# Mutations in a minibinder against a Bacteroides metal-binding protein

The target was a metal-binding protein from Bacteroides, or possibly one domain of it.

Target sequence: MEAGKDYIAEDFTVTIPVTDYMAHYRDAEKFIGFCRECRRYNTCWACPPFDFDVDKYLSRYETALIIGTKITPLHPQEITDVASYGRELMETERKRTDELLLQLEQTHNGRAFFPGSCLLCPSCTRTEGKPCLYPERVRPSLEACGFDIGKTTAELLNIELKWGEKGKMPEYITLVSAIFKGMR

Starting minibinder: SEQARIVVSYVRRFQENEDSATDEELEDLLEEMRDELKKAPDYNARDVNQMLSIWLSEDPFFFLFSFFFFFD

Computed backbone of the complex, before any changes:
């Protein structure tokens, strides 16, 4: 329980065989392709291009435990600076979920997928051609591995995507993460 | 793809202007981007959301403009 919060975070889960998730929710060419225009492309170890075989990385597991974290502001009418609030909200929830995912990884003897970019360092060592400083903690996101997050959220987790009106926070926002488990 | 080209173009304009532009000017850019995306034959709101969330996840202006486009 987190006292003092001005929002509610709810975790929703669904399991799906990795083979099915890869077959129906992944298009590597399309979705990893979105990453090519990102400033993190080839400059962050958690982002493409990866120095490992992504298909093999994913397919070593039998089951994907998909986690949707639905974050709902309690007092949306009091938010005057949406950008600042959203950034602080994301920083807070990413700190919680990233750490929880690493714990679940150990519990399930599996592999976590974080719900966004790597936040471990202020500047990634990949920009200098150096190894990651935290190799035991760095994890890619599902979208960096070619998954359709919109389809995952709507069709697998059954969470409707909500978008704010001009200058307002949406009713809620959603983070999507996963634990792949059941080594083959 | 046409939608990706449009999004990249506007994201670069947002980033170039984020320190100097008023909120109204940034909102006008968002409206312009939305109008251009609606003309793109490959426009898909989920795809645009995923592109924006990947490219701007640490940018304080992400919430001003990525939320504007999908359910106005």

All structures and binding outcomes described here were predicted by computation, and none was measured in an assay.

## Helix 3 and the loop after it

The first mutant was M51F/E58Q/F71M. In the starting binder, M51 in helix 3 lay against target F34, loop residue E58 paired with target R40 and touched S117 and L119, and F71 in the tail covered target L161, K162 and W163. Predicted affinity fell sharply, and the starting design remained the incumbent. The mutant could not be placed reliably on the target, leaving it unclear whether the lost charge or either hydrophobic swap was responsible.

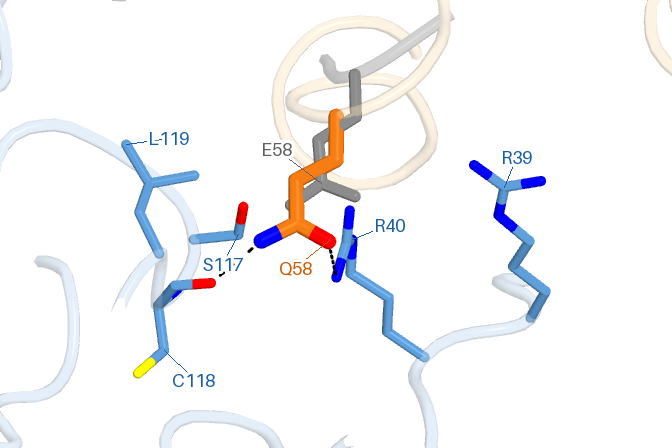
The E58Q site near target R40, S117 and L119, with the old side chain in gray, the new one in orange and target residues in blue. Only one of the repeated predictions is pictured each time, with dashes for its possible hydrogen bonds; the text follows the consensus of the predictions, so the two can differ.

S57D/F62R/D72N changed loop residue S57, which hydrogen-bonded to target R40 and S117, and two residues without lasting target contacts, F62 in helix 4 and the terminal D72. Computed binding went up, and this mutant became the incumbent. D57 bonded to both the backbone and side chain of target S117, while its own backbone bonded to R40. R62 made no stable contact, and N72 grazed target I149, T153 and T174. A short hydrogen-bond acceptor may suit position 57, although its contribution was not isolated.

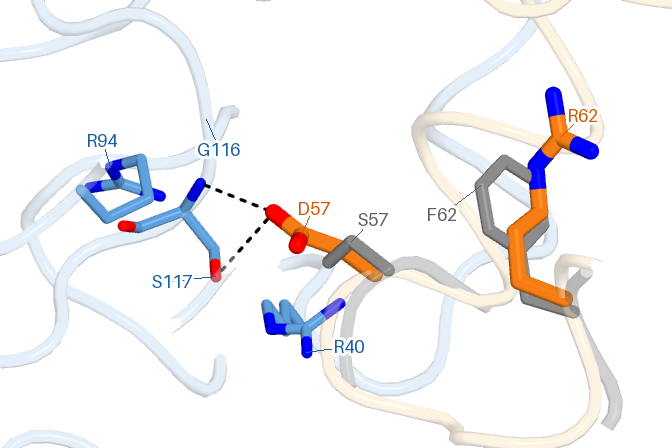
S57D and F62R, shown with target R40, R94, G116 and S117.

W55L replaced a helix 3 tryptophan that rested on target F34, E37 and C38 and hydrogen-bonded to the F34 backbone. The mutant scored below the incumbent. Leucine still reached E37 and C38 but lost both interactions with F34, probably because it is smaller and lacks the indole NH donor.

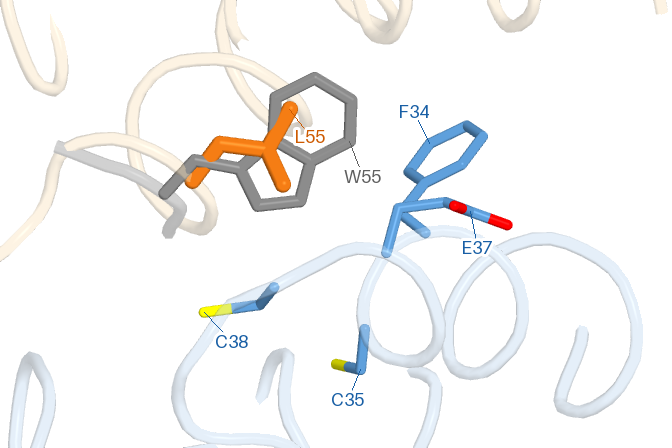
W55L beside target F34, E37 and C38.

In D47W/F61Y, the helix 3 residue D47 had formed a salt bridge with target K30 and leaned on F34, whereas F61 in helix 4 had only brushed target A83. The pair was predicted to be strongly deleterious. No dependable binding geometry emerged. Exchanging a small, charge-paired residue for a bulky one was a plausible cause, but F61Y could also have contributed.

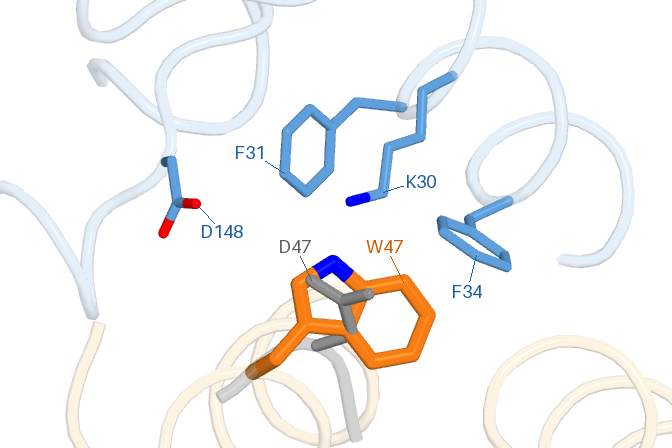
D47W with target K30, F31, F34 and D148.

R46L/Q50V/F69T altered two polar residues of helix 3 and a tail residue that had no regular partner. R46 had paired with target E155 and touched G150 and L161. Q50 had sat among target F31, F34, E143 and I149, hydrogen-bonding to the backbone of F147 and I149. Computed binding dropped steeply, and the binder shifted. L46 touched target G150, A154 and L161, V50 retained only F31, and T69 gained backbone bonds to target K162. These gains apparently could not replace the salt bridge and the glutamine's hydrogen bonds.

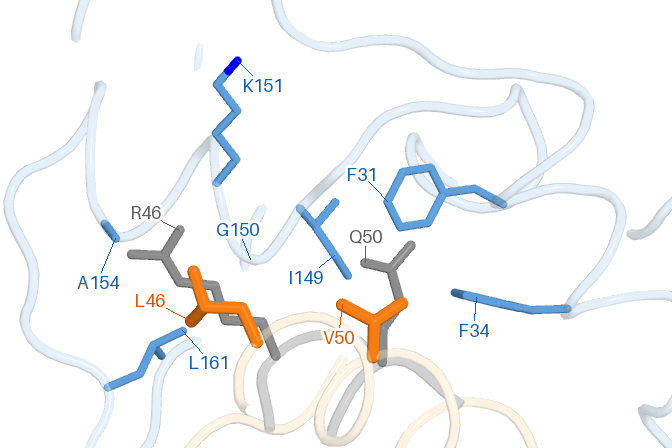
Q50V and R46L among target F31, F34, I149, G150, A154 and L161.

D57P/P60I/F70Y involved D57, bonded to target R40 and S117, P60 in helix 4, lying on target A83 and R87, and F70 in the tail, against target W163. Predicted affinity fell. In an altered pose, P57 touched target R39, I60 had no lasting contact, and Y70 reached target W163, G164 and P170. Binder F63 also left target G86 and M90. Proline cannot donate a backbone hydrogen bond, so the loop may have lost its anchor as helix 4 loosened.

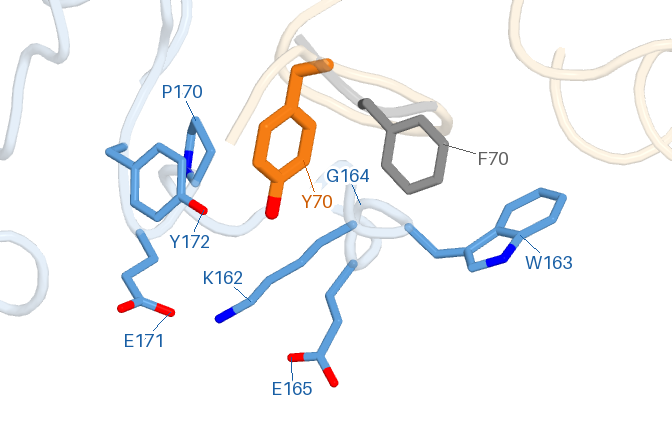
F70Y near target W163, G164 and P170.

D57Y/F70L again replaced the aspartate bonded to target R40 and S117 and the phenylalanine on target W163. It scored below the incumbent. Y57 lay on target M90, G116 and S117 and bonded to R94, but the original loop bonds were gone, and L70 had no stable partner. The large ring may have fitted the loop less well than aspartate, though the two mutations were not separated.

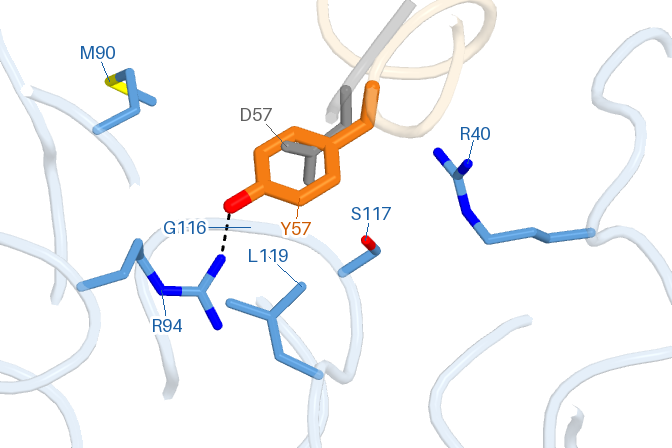
D57Y with target R40, M90, R94, G116 and S117.

## The flanking helices

E31A/R46W removed a helix 2 glutamate that only skimmed target K166, together with the arginine that paired with target E155 and touched G150 and L161. Computed binding went down. A31 made no lasting contact, and W46 kept only L161. As with leucine at position 46, loss of the E155 salt bridge was a likely contributor.

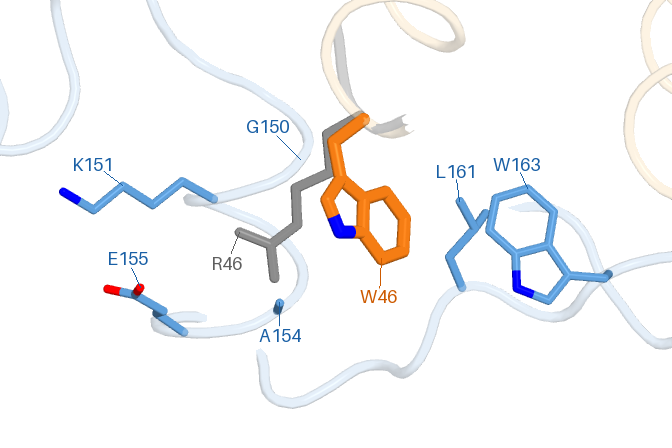
R46W beside target G150, E155 and L161.

In M51K/F67W, the original M51 lay on target F34, and F67 in helix 4 made only glancing contact with target W163 and G164. The combination was predicted to be deleterious. K51 still touched F34, W67 found no stable partner, and binder F63 gained target R87. These contacts did not clearly explain the result, although a charge may have been unwelcome at the nonpolar site held by methionine.

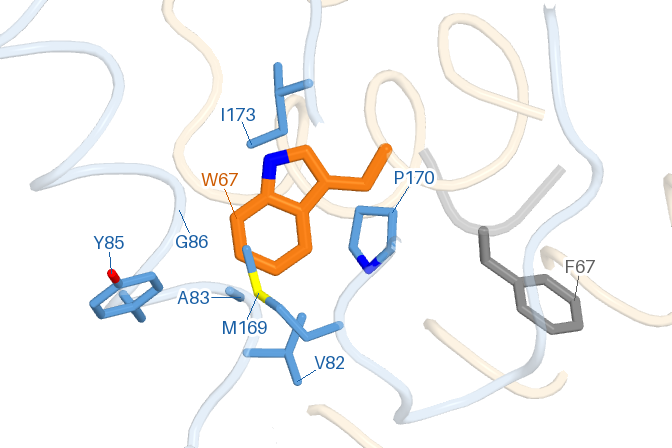
F67W with target V82, G86, P170 and I173, the old binder superposed on the new pose.

F67Q changed that same lightly engaged phenylalanine on its own. It was predicted to be neutral and was not carried forward. Q67 lay against target E165 and K166, while binder F69 gained contact with target W163 and a backbone bond to G164. This charged stretch of the target evidently tolerated a polar side chain at position 67.

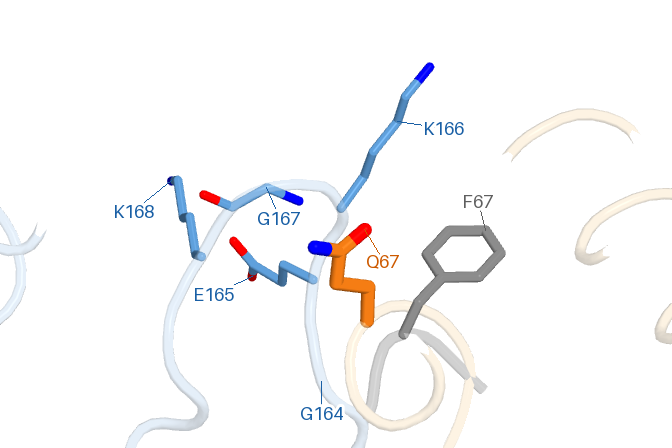
F67Q alongside target G164, E165 and K166.

D57P/F63L combined loss of the loop aspartate, bonded to target R40 and S117, with a change to F63 in helix 4, which had nestled among target V82, G86, M90, M169 and I173. Predicted affinity declined. P57 merely rested on R40, and L63 had no lasting target contact. Either the missing hydrogen bonds or the vacated hydrophobic patch could have accounted for the decline.

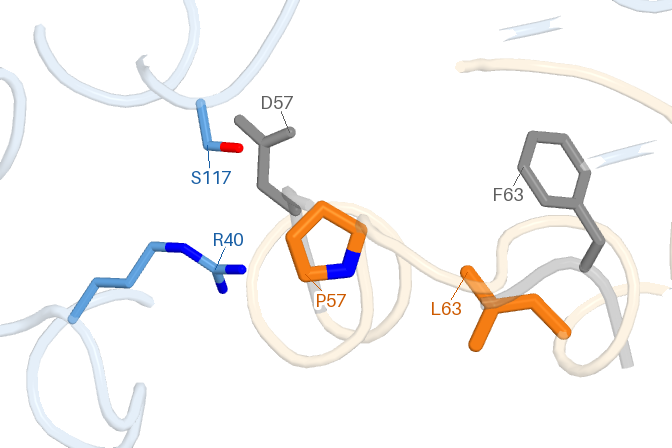
F63L and D57P with target R40 and S117, the old binder superposed on the new pose.

E31D shortened the helix 2 glutamate that skimmed target K166. Computed binding was essentially unchanged, and the incumbent stood. D31 formed a salt bridge with K166, and binder F67 gained a backbone bond to target G164. An ion pair at the edge of the interface may have added little because water competes for both charges.

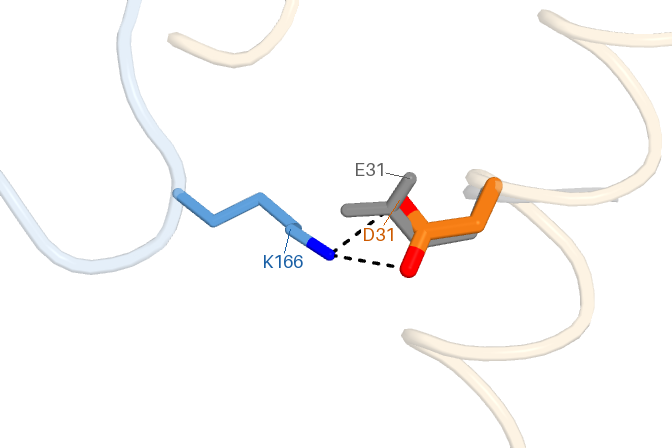
E31D opposite target K166.

M51D/D57E/F70L replaced the methionine on target F34, the aspartate bonded to target R40 and S117, and the phenylalanine on target W163. It scored far below the incumbent, and its position on the target was uncertain. A carboxylate beside F34 and a longer side chain in the loop were both possible causes, but no mutation could be singled out.

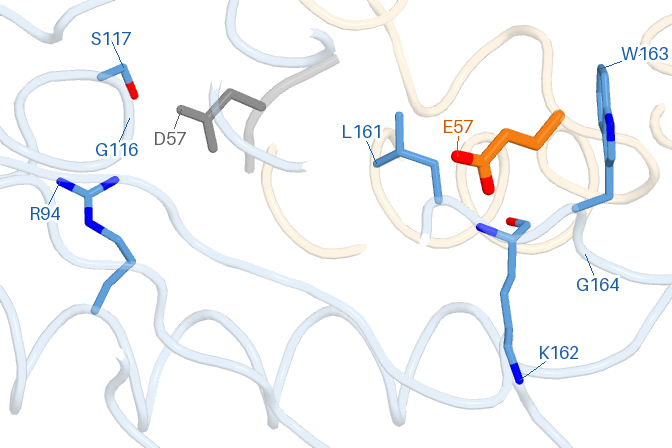
D57E with target R94, G116 and S117, the mutant superposed on the earlier design's pose.

E18I/F67Q added a change at E18, a helix 1 residue with no regular target contact, to the replacement of F67, which grazed target W163 and G164. Predicted affinity rose, making this mutant the incumbent. Q67 touched target K166, binder F63 gained target P170, and I18 made no stable contact. Since F67Q alone had been neutral, the gain appeared to need E18I, alone or in combination. The contacts did not explain its effect.

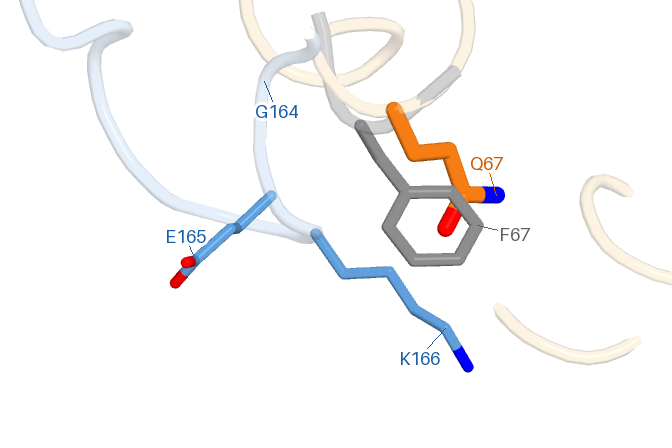
F67Q next to target G164, E165 and K166.

## The C-terminal tail

F70P changed a tail residue that, in the new incumbent, lay across target L161, K162 and W163. It was predicted to be beneficial and was carried forward. P70 retained L161 and W163. Elsewhere, binder N49, P60 and Q67 gained target L161, A83 and E165, respectively, while a few contacts lapsed, including the bond from binder E58 to target S117. Proline may have stiffened the tail in a favorable shape, something tyrosine and leucine could not do in the earlier combinations.

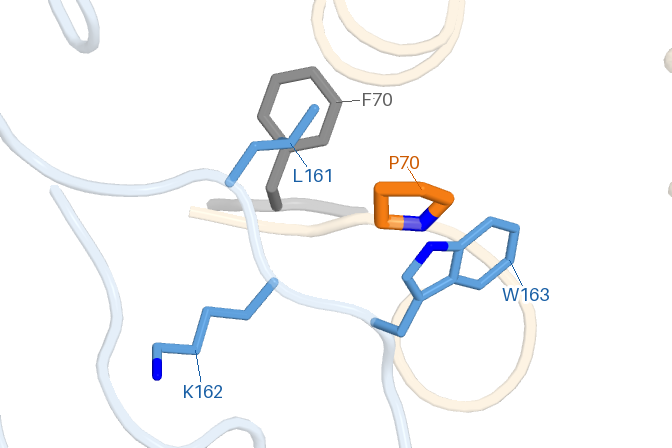
F70P against target L161, K162 and W163.

## The loop and its neighboring helices

In S53R/E58D/P60K, S53 in helix 3 had lacked a target partner, E58 had rested on target L119, and P60 had covered target A83 and R87. Computed binding went down sharply. R53 touched target I149, D58 paired with target R40, and K60 kept only R87. Despite new salt bridges elsewhere, binder E27, D47 and Q50 lost contacts with target K166, F34 and I149, respectively. Lysine may have disturbed the start of helix 4 or been repelled by R87.

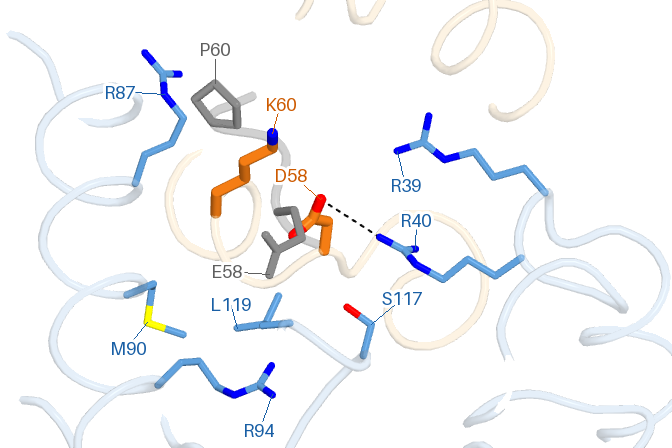
E58D and P60K with target R39, R40, R87 and L119.

E16D/E58D/P60K repeated the changes at the residues touching target L119, A83 and R87, this time with a mutation at E16, which had no lasting contact from helix 1. Predicted affinity again fell steeply. D16 remained unengaged, D58 paired with target R39, and K60 touched R87. Binder E27 and D47 once more lost target K166 and F34. The repeated result implicated the shared E58D/P60K pair without distinguishing its members.

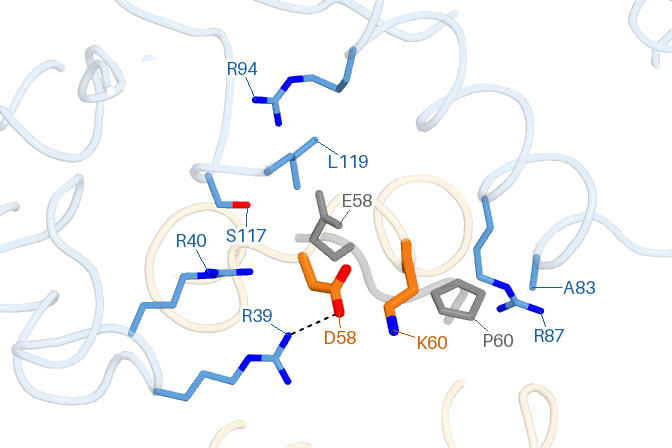
E58D and P60K near target R39, A83, R87 and L119.

V8Q/M51A/F68D changed V8 in helix 1, which lay on target E37, M51 on target F34, and F68 in helix 4, which brushed target W163. The mutant scored well below the incumbent. Q8 added a hydrogen bond to E37, A51 still touched F34, and D68 remained marginal, while binder Q67 lost target G167. The contacts explained little of so large a drop, although alanine probably covered F34 less fully.

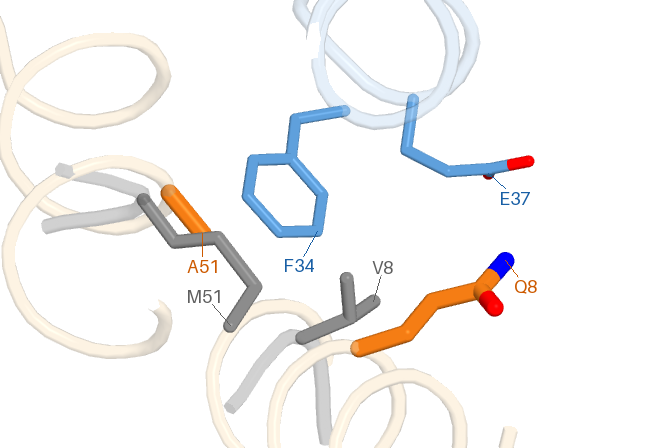
V8Q and M51A with target F34 and E37.

## The resulting complex

The best design was the F70P mutant, which carried E18I/S57D/F62R/F67Q/F70P/D72N relative to the start. Its computed binding was far above that of the starting minibinder, and its interface was modelled with confidence.

Final sequence: SEQARIVVSYVRRFQENIDSATDEELEDLLEEMRDELKKAPDYNARDVNQMLSIWLDEDPFRFLFSQFFPFN

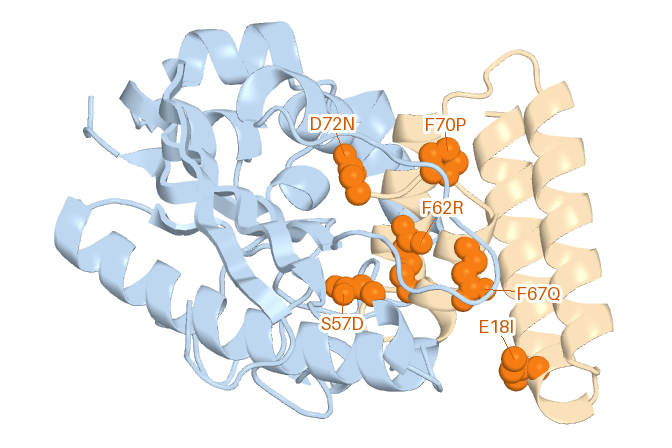
The whole final complex, with the target in pale blue, the binder in pale orange and side chains that differ from the start as orange spheres.

## What the target wants from a binder

The predictions favored a helix 3 that combined polar anchors with nonpolar packing. Binder R46 and D47 paired with target E155 and K30, and Q50 bonded to the target backbone at F147 and I149. Binder M51 covered target F34, while I54 and W55 packed around target C38. Tryptophan at 55 was preferred to leucine in a direct comparison. Support for 46, 47, 50 and 51 came from combined mutations, and I54 was never varied.

In the loop and helix 4, the models favored a short acceptor, D57, by target R40 and S117, E58 on target L119, and a compact P60 on target A83 and R87. They also favored an aromatic F63 against target G86, M90, P170 and I173. Position 67 tolerated glutamine, and proline was preferred to phenylalanine at 70, beside target L161 and W163. The tail ended with binder F71 and N72 making backbone bonds to target K162 and T174.

The predictions disfavored mutants that traded the polar anchors of helix 3 for hydrophobic residues, shrank W55 or F63, replaced M51 or D57, or contained E58D/P60K. Extra salt bridges alone did not raise computed binding, whereas designs that improved it kept the helix 3 anchors and the loop's hold on target R40 and S117.